# Varying a minibinder against a bacterial toxin

Our target was a bacterial toxin, with this sequence: MGGFVLTREAKEDLKAIARYTQDTWGKEQRNRYLAELDRGFHALAADPLKGQDCGDIRPGYRKYPVGRHFIFYRAIDGGIEVVRVLHGRMDVRGRMATQF

The binder started from this sequence: MKEKIKNLIDLAIDKFPVQRLHFESYYDMAEDEYKDEDKFADAVLDDVEDFLNYLKRDAKKFGYDKDSPEFKEGHKEVMKRVEELKNR

Modelled complex:
């Protein structure tokens, strides 16, 4: 069964998303949004080529939209490694370059 | 106590793997917020309990069949562990 692992940076991204969503829209919205992201991670782990190639930013990396964010990941043996979860209006080039 | 809470989180993820981000993110948030080990444990235990009740209430929205043996047993097992840790 395909799985996912998270970099330290991706874990920090998720913690920030969870806190922001809870503080802004409440606990139930946080619960639903994190489940949506989780489903996205599992879908990508089962089909790693599903996301759009973003090798112009970093070779071997792909991105996939979920809600207000993009999941940045790469395929690994047995699934994916989630590298970042960034809001769609963030400077992706800068954040991807400095976090690797 | 922290190890027992980590084991609870591992159990919850084992029974509800599509909810991994919830369990891990709240554990991390509580670890940052509560330095007192008892307050940390209480916060995580309360969240896991609240979330499992929420999952049961809204099971279809999360893609679960709350009447299935798998959901019932997983929910029961995690809730039993929460109650045991609350009664420490």
């Amino acid at each position: 069964m395909g799985g996912f692992v998270l970099t330290r940076e991706a874990k920090e991204d998720l913690k920030a998303i969870a806190r922001y969503t809870q503080d802004t829209w409440g606990k139930e919205q946080r619960n639903r949004y994190l489940a949506e992201l989780d489903r996205g991670f599992h879908a990508l782990a089962a089909d790693p080529l599903k996301g759009q190639d973003c090798g112009d930013i970093r070779p071997g990396y792909r991105k996939y939209p979920v809600g207000r964010h993009f999941i940045f990941y790469r395929a690994i043996d047995g699934g994916i490694e989630v590298v970042r979860v960034l809001h769609g209006r963030m400077d992706v080039r800068g954040r991807m370059a400095t976090q690797f | 106590m922290k190890e027992k809470i980590k084991n609870l989180i591992d159990l919850a993820i084992d029974k509800f793997p599509v909810q991994r981000l919830h369990f891990e993110s709240y554990y991390d948030m509580a670890e940052d917020e509560y330095k007192d080990e008892d307050k940390f444990a209480d916060a995580v235990l309360d969240d896991v309990e609240d979330f499992l009740n929420y999952l049961k209430r809204d099971a279809k929205k999360f893609g679960y069949d709350k009447d299935s043996p798998e959901f019932k047993e997983g929910h029961k097992e995690v809730m039993k562990r929460v109650e045991e840790l609350k009664n420490r």

Every structure and binding effect here came from computation rather than measurement.

## The binder's second and third helices

Let's begin with Y26Q+D28G+M29F+F51E. With these mutations made, binding was predicted to be poorer than for the starting design, our first incumbent. The binder's M29, in helix 2, had rested against the toxin's K15, A18 and R19, and its F51, in helix 3, against the toxin's N31. Its Y26 and D28 had only grazed the target. The mutant could not be placed reliably on the toxin, so we had no new contacts to inspect, and no single mutation could take the blame.

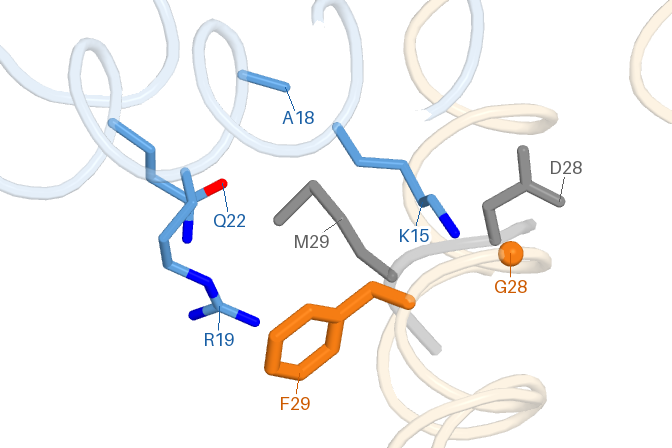
Binder mutations M29F and D28G near toxin residues K15, A18, R19 and Q22, with old side chains in gray, new ones in orange and the toxin's residues in blue. Only one of the repeated predictions is pictured each time, with dashes for its possible hydrogen bonds; some don't hold up in repeat predictions, and the text doesn't count them.

The R20L+L21Y form of the binder was predicted to grip the target far less tightly. Consider what those helix 2 residues had been doing. R20 had lain against the toxin's F4 and hydrogen-bonded to its backbone, while L21 had nestled among the toxin's F4, L14, L37, D38 and F41. No dependable model of the new complex emerged. Perhaps tyrosine was too large for that mostly hydrophobic pocket, or perhaps the cost lay with leucine, whose side chain cannot donate a hydrogen bond.

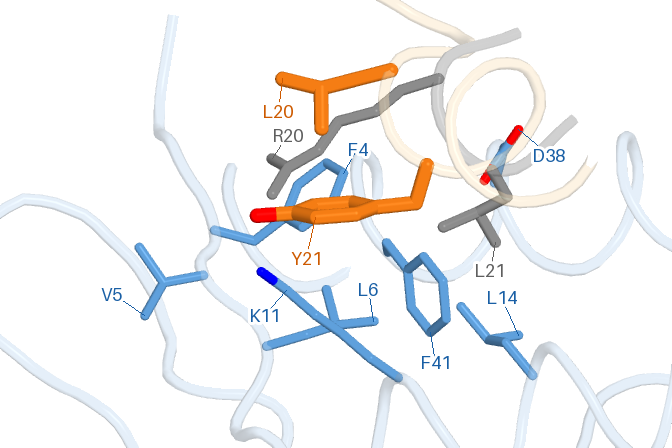
Binder mutations L21Y and R20L, with toxin residues including F4, L14, D38 and F41.

Taken on its own, Y26I appeared to disfavor binding strongly in the prediction. The tyrosine, in helix 2, had only brushed the toxin's R30, and the mutant's position on the target was uncertain. The contacts did not explain so large a loss.

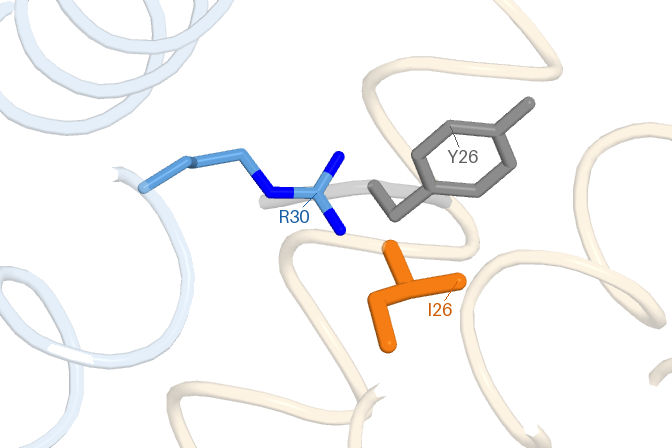
Binder mutation Y26I beside the toxin's R30.

For the V18S+Y26I+Y54Q+K61E mutant, the predicted affinity improved, and it became the incumbent. In helix 3, Y54 had leaned on the toxin's E28 and N31 and hydrogen-bonded to its R32. The glutamine stayed against E28 and hydrogen-bonded to that residue's backbone and to N31. The binder's K61 had lacked a steady partner, whereas E61 formed a salt bridge with the toxin's R32, a sensible pairing of charges. In the binder's loop, S18 gave up the valine's contact with the toxin's R39.

Notice that Y26I came along, still only brushing the toxin's R30, despite its poor showing alone. The new polar contacts might have accounted for the gain, but the credit belonged to the whole set.

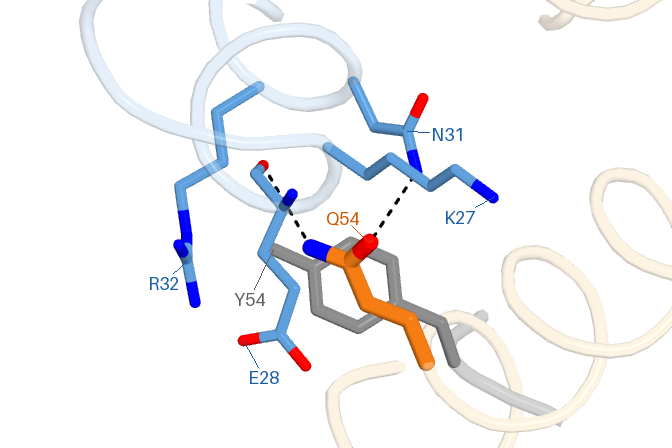
Binder mutation Y54Q among the toxin's K27, E28, N31 and R32.

## Binder positions 58 and 29

The D58P substitution reduced predicted affinity for the target and was set aside. The aspartate, in helix 3, had formed a salt bridge with the toxin's R32, and proline made no lasting contact. Proline also lacks the backbone hydrogen that a helix relies on, so it may have disturbed the helix too.

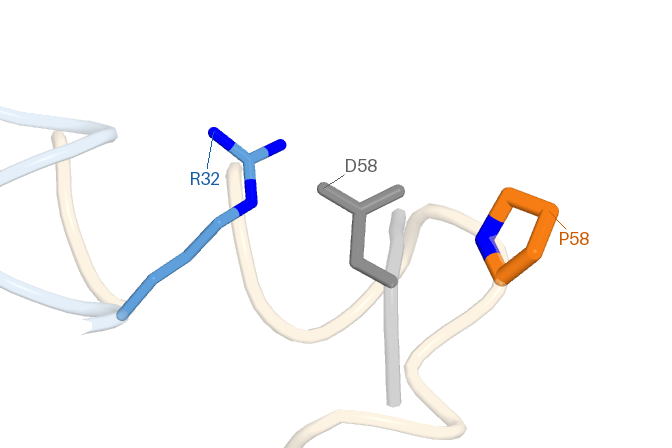
Binder mutation D58P beside the toxin's R32.

It seemed that M29Q, when placed in the incumbent, was unfavorable to modelled binding. Methionine had lain against the toxin's A18, R19 and R30, while glutamine merely skimmed those residues and their neighbors. An alanine and the hydrocarbon stems of arginines can make a fairly greasy surface, which presumably suited a polar amide less well.

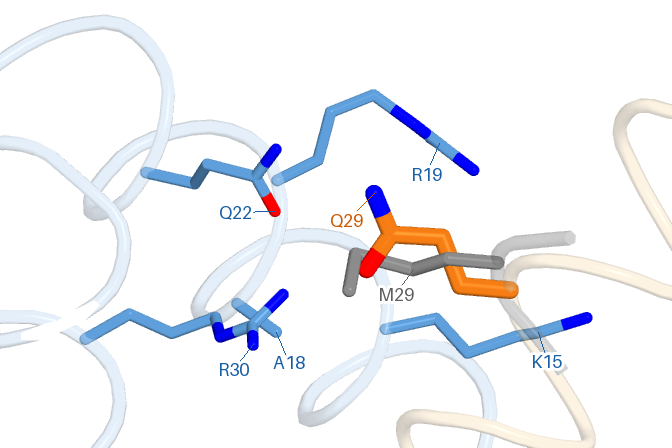
Binder mutation M29Q with the toxin's K15, A18, R19, Q22 and R30.

With M29W made, binding was expected to be better, and this mutant took over as incumbent. Tryptophan kept the methionine's contacts with the toxin's A18 and R30, let go of R19, and reached K15 and L34. Its broad ring plausibly covered more nonpolar surface. Elsewhere, the binder's L21 met the toxin's L6 and the binder's D28 paired with the toxin's K11, although the binder's D32 lost some contact.

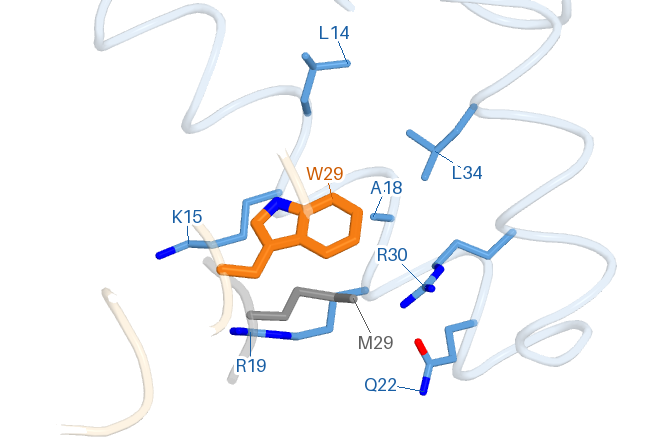
Binder mutation M29W, with toxin residues including K15, A18, R30 and L34.

The D58W form was computed to hold the target far less tightly. Aspartate had bridged to the toxin's R32 while sitting near the like charge of the toxin's E28. Tryptophan rested on R32 without pairing with its charge. The binder's L21 also lost the toxin's L6, and the binder's D47 lost a salt bridge to the toxin's R30. A bulky ring was probably a poor match for this charged spot.

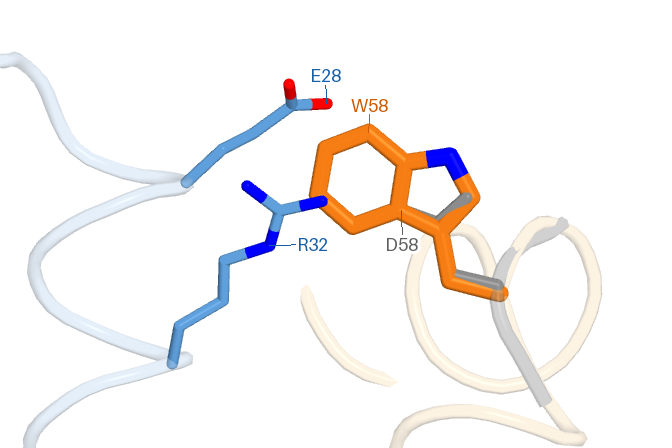
Binder mutation D58W with the toxin's E28 and R32.

By itself, D58Q appeared to be about neutral for predicted binding, so D58 stayed. Glutamine replaced the salt bridge with hydrogen bonds to the toxin's E28 and R32, suggesting that a polar partner was enough here. The more distant contacts lost with D58W disappeared here as well, which made them an unlikely explanation for that mutant's large drop.

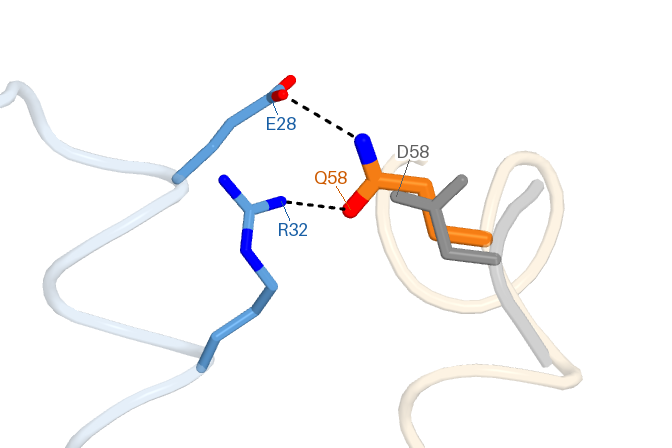
Binder mutation D58Q with the toxin's E28 and R32.

For the W29E mutant, the computed affinity declined steeply. Glutamate did gain a salt bridge to the toxin's R30, but it surrendered the ring's packing against the toxin's K15, A18, R30 and L34, and the binder's D47 lost its own bridge to that arginine. Apparently a charge pair could not stand in for nonpolar contact here.

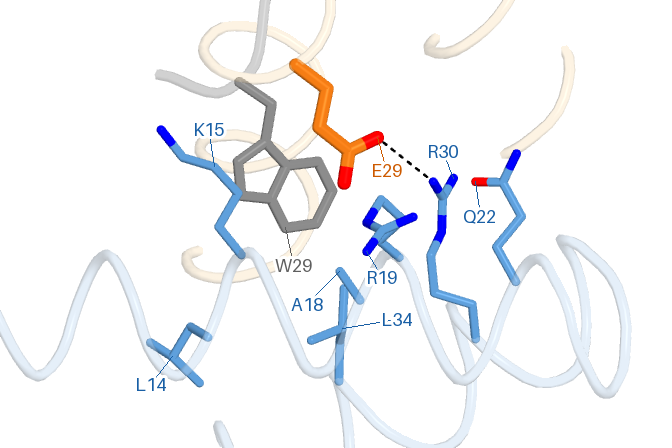
Binder mutation W29E, with toxin residues including K15, A18, R30 and L34.

## Binder helix 2 and the loop before it

The H22I substitution enhanced predicted affinity and was carried forward. Histidine had touched the toxin's N31 and L34, with a hydrogen bond to N31. Isoleucine touched both without that bond, and the binder's D47 settled against the toxin's K27, while the contacts with the toxin's L6 and K11 lapsed. The hydrogen bond was evidently dispensable, and isoleucine may simply have fitted better than the ring.

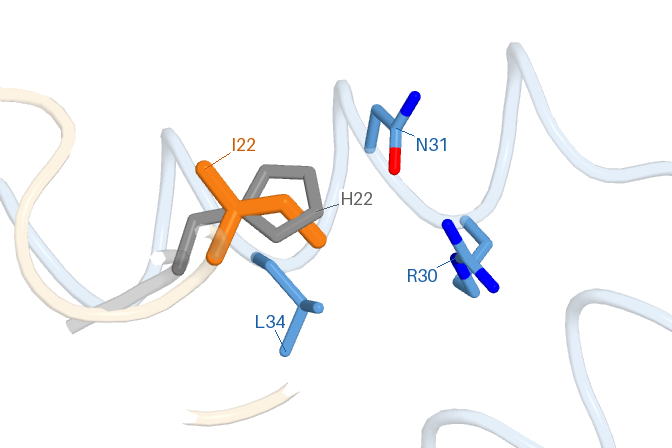
Binder mutation H22I with the toxin's R30, N31 and L34.

Placed in that incumbent, S18R+R20Y+L21T+D32E seemed unfavorable to predicted binding. Y20 still lay on the toxin's F4 but lacked the arginine's hydrogen bonds. The smaller T21 gained a hydrogen bond to the toxin's D38 and a contact with its L34, yet no longer reached L37 or F41. The binder's R18 stayed peripheral, and its E32 added a salt bridge to the toxin's R19. The losses around the pocket probably outweighed the gains.

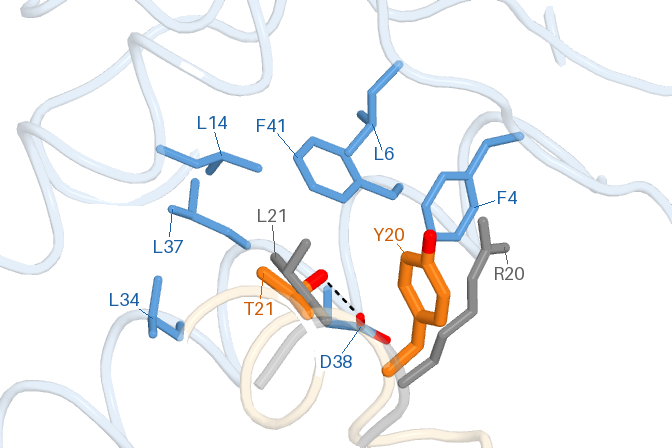
Binder mutations L21T and R20Y, with toxin residues including F4, L14, L37, D38 and F41.

Once L11E+W29M was made, binding was predicted to be better, giving us a new incumbent. Position 11, in binder helix 1, had no steady contact with the toxin before or after. The restored methionine lay on the toxin's A18 and R19, a smaller footprint than tryptophan's. Meanwhile the binder's L21 and D32 regained packing against the toxin's F4 and K15, respectively, and its D47 lost a salt bridge to the toxin's K27.

Remember that tryptophan had beaten methionine earlier. L11E or the changed surroundings could have made the difference, but the contacts did not settle it.

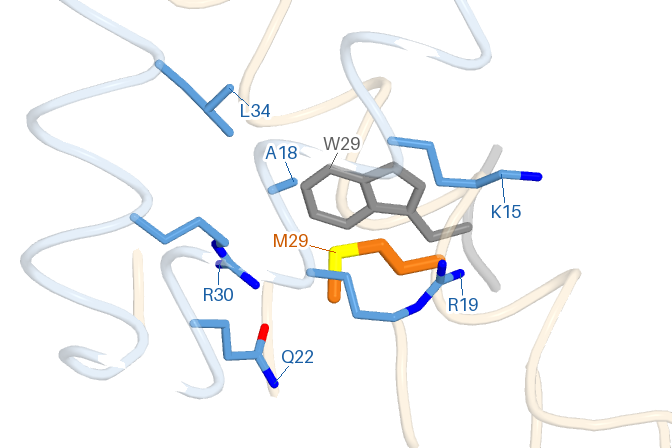
Binder mutation W29M, with toxin residues including K15, A18, R19, R30 and L34.

The S18A form was modelled as gripping the target about as tightly, and serine stayed. Both side chains only grazed the toxin's D38 and H42 from the loop, so the hydroxyl seemed to contribute little.

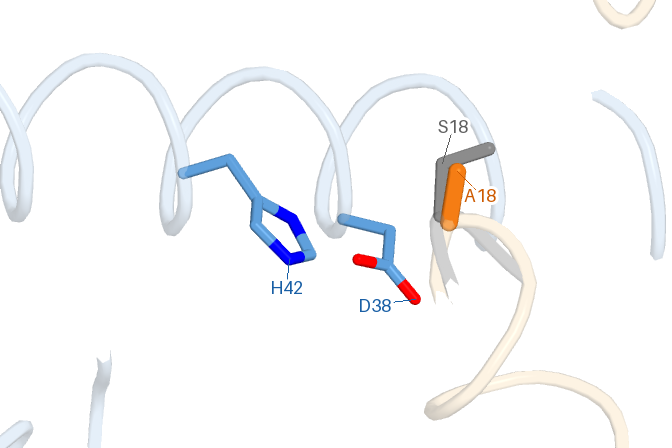
Binder mutation S18A near the toxin's D38 and H42.

Taken together, L21E+S25L+D32G+E61D appeared to disfavor computed binding heavily. E21 hardly engaged the pocket that leucine had filled, and the binder's neighboring R20 lost its hold on the toxin's F4 and D38. G32 gave up the salt bridge to the toxin's K15. Against that, L25 made closer contact than serine had, meeting the toxin's L14, K15 and L34, and D61 kept the bridge to the toxin's R32. A charge at a hydrophobic pocket was the likeliest culprit, though it was not tested alone.

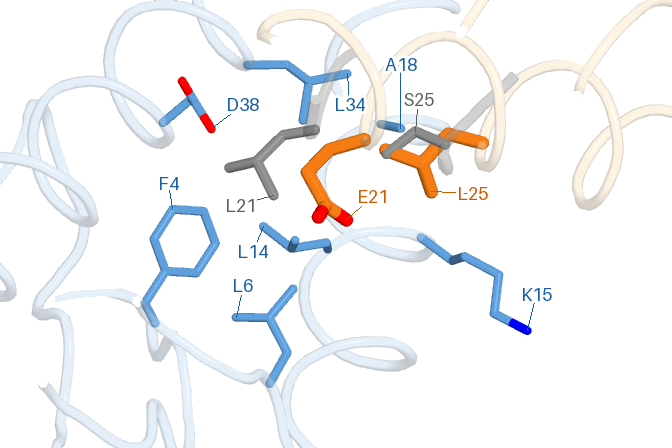
Binder mutations L21E and S25L, with toxin residues including F4, L14, K15, L34 and D38.

For the S18H+L21K+I22W+D50E mutant, the predicted affinity fell sharply. In the incumbent, S18 had been marginal, L21 had filled the pocket, I22 had lain against the toxin's N31 and L34, and D50 had paired with the toxin's K27. No trustworthy bound arrangement was found for the mutant, so blaming the charge at 21 or the bulk at 22 remained a guess.

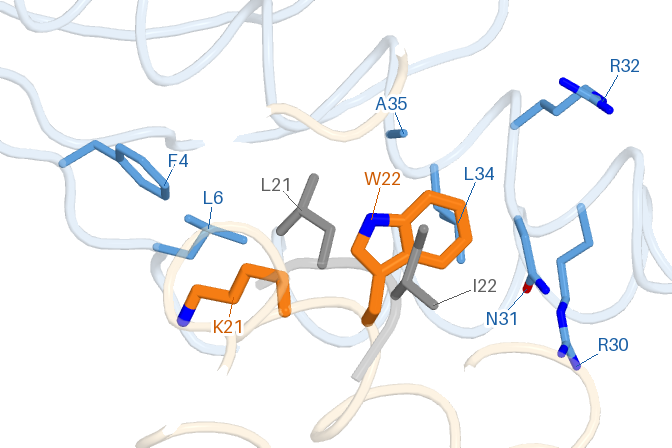
Binder mutations L21K and I22W, with toxin residues including F4, L6, N31 and L34.

## Along the toxin from N31 to D38

The I22N substitution was roughly neutral with respect to predicted affinity, and isoleucine was retained. Asparagine kept the contacts with the toxin's N31 and L34 and added a hydrogen bond to the backbone of N31. Since a polar and a nonpolar residue did about equally well, modest size may have mattered more than greasiness.

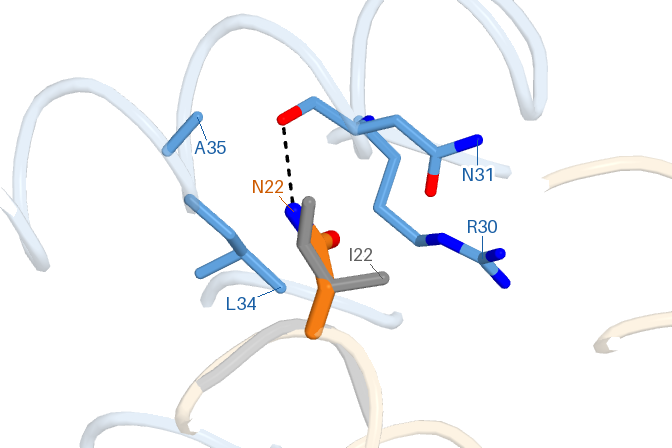
Binder mutation I22N with the toxin's R30, N31, L34 and A35.

It seemed from the prediction that E61Q was inconsequential for binding, and the incumbent stood. Glutamate had rested on the toxin's R32 and formed a salt bridge with it, while glutamine offered a hydrogen bond. As at binder position 58, a neutral polar partner apparently sufficed.

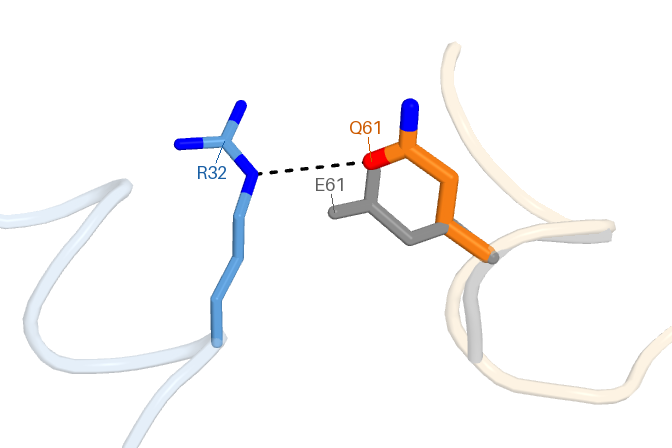
Binder mutation E61Q beside the toxin's R32.

With S18K+R20K+S25L+I26M in place, binding was expected to be poorer. K20 kept the positive charge but lost the arginine's hydrogen bonds and its packing on the toxin's F4. L25 pressed against the toxin's L14 and L34, while the binder's L21 slipped away from the toxin's F4 and L37. Binder positions 18 and 26 stayed on the fringe. Either losing the arginine or crowding the pocket could have been responsible.

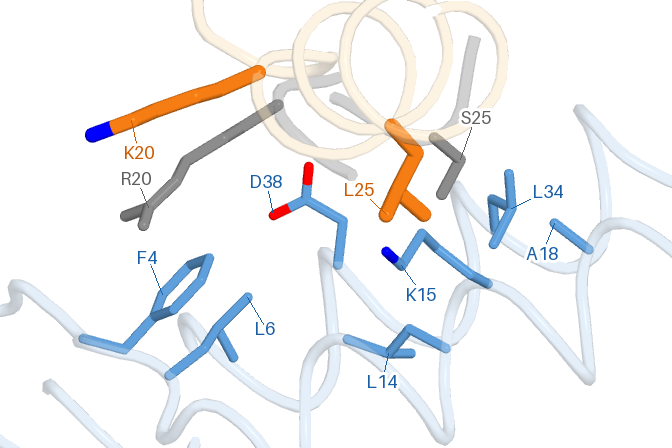
Binder mutations S25L and R20K, with toxin residues including F4, L14, L34 and D38.

## The whole interface

The best design overall was the incumbent that emerged from L11E+W29M, and it was predicted to bind far better than the start. It carried L11E+V18S+H22I+Y26I+Y54Q+K61E, with position 29 back at methionine.

Its sequence was: MKEKIKNLIDEAIDKFPSQRLIFESIYDMAEDEYKDEDKFADAVLDDVEDFLNQLKRDAKEFGYDKDSPEFKEGHKEVMKRVEELKNR

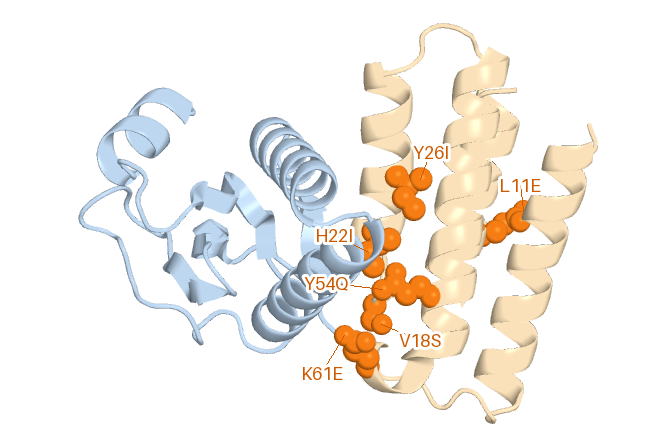
The whole final complex, with the toxin in pale blue, the binder in pale orange and the side chains that differ from the start as orange spheres.

So what did this toxin want from a binder? In helix 2, the predictions favored arginine at 20, bonded to the backbone of the toxin's F4, and leucine at 21, filling the pocket lined by the toxin's F4, L14, L37 and F41. Every mutant that altered either fared worse, though always with other mutations present. They also favored a medium-sized isoleucine or asparagine at 22, and methionine or tryptophan at 29 over the toxin's A18. Nearby, the best design paired its D32 with the toxin's K15.

In helix 3, the predictions favored a largely polar face. The binder's D47 and D50 met the toxin's R30 and K27, its Q54 and R57 engaged the toxin's E28, and its F51 and F62 supplied packing around the toxin's N31. Binder positions 58 and 61 faced the toxin's R32, and either acid could individually give way to glutamine.

As for what to avoid, the predictions argued against glutamine or glutamate at 29, proline or tryptophan at 58, and Y26I alone in the starting sequence. Less directly, they warned against replacing the binder's R20, or putting a charged, smaller or much bulkier residue in place of its L21.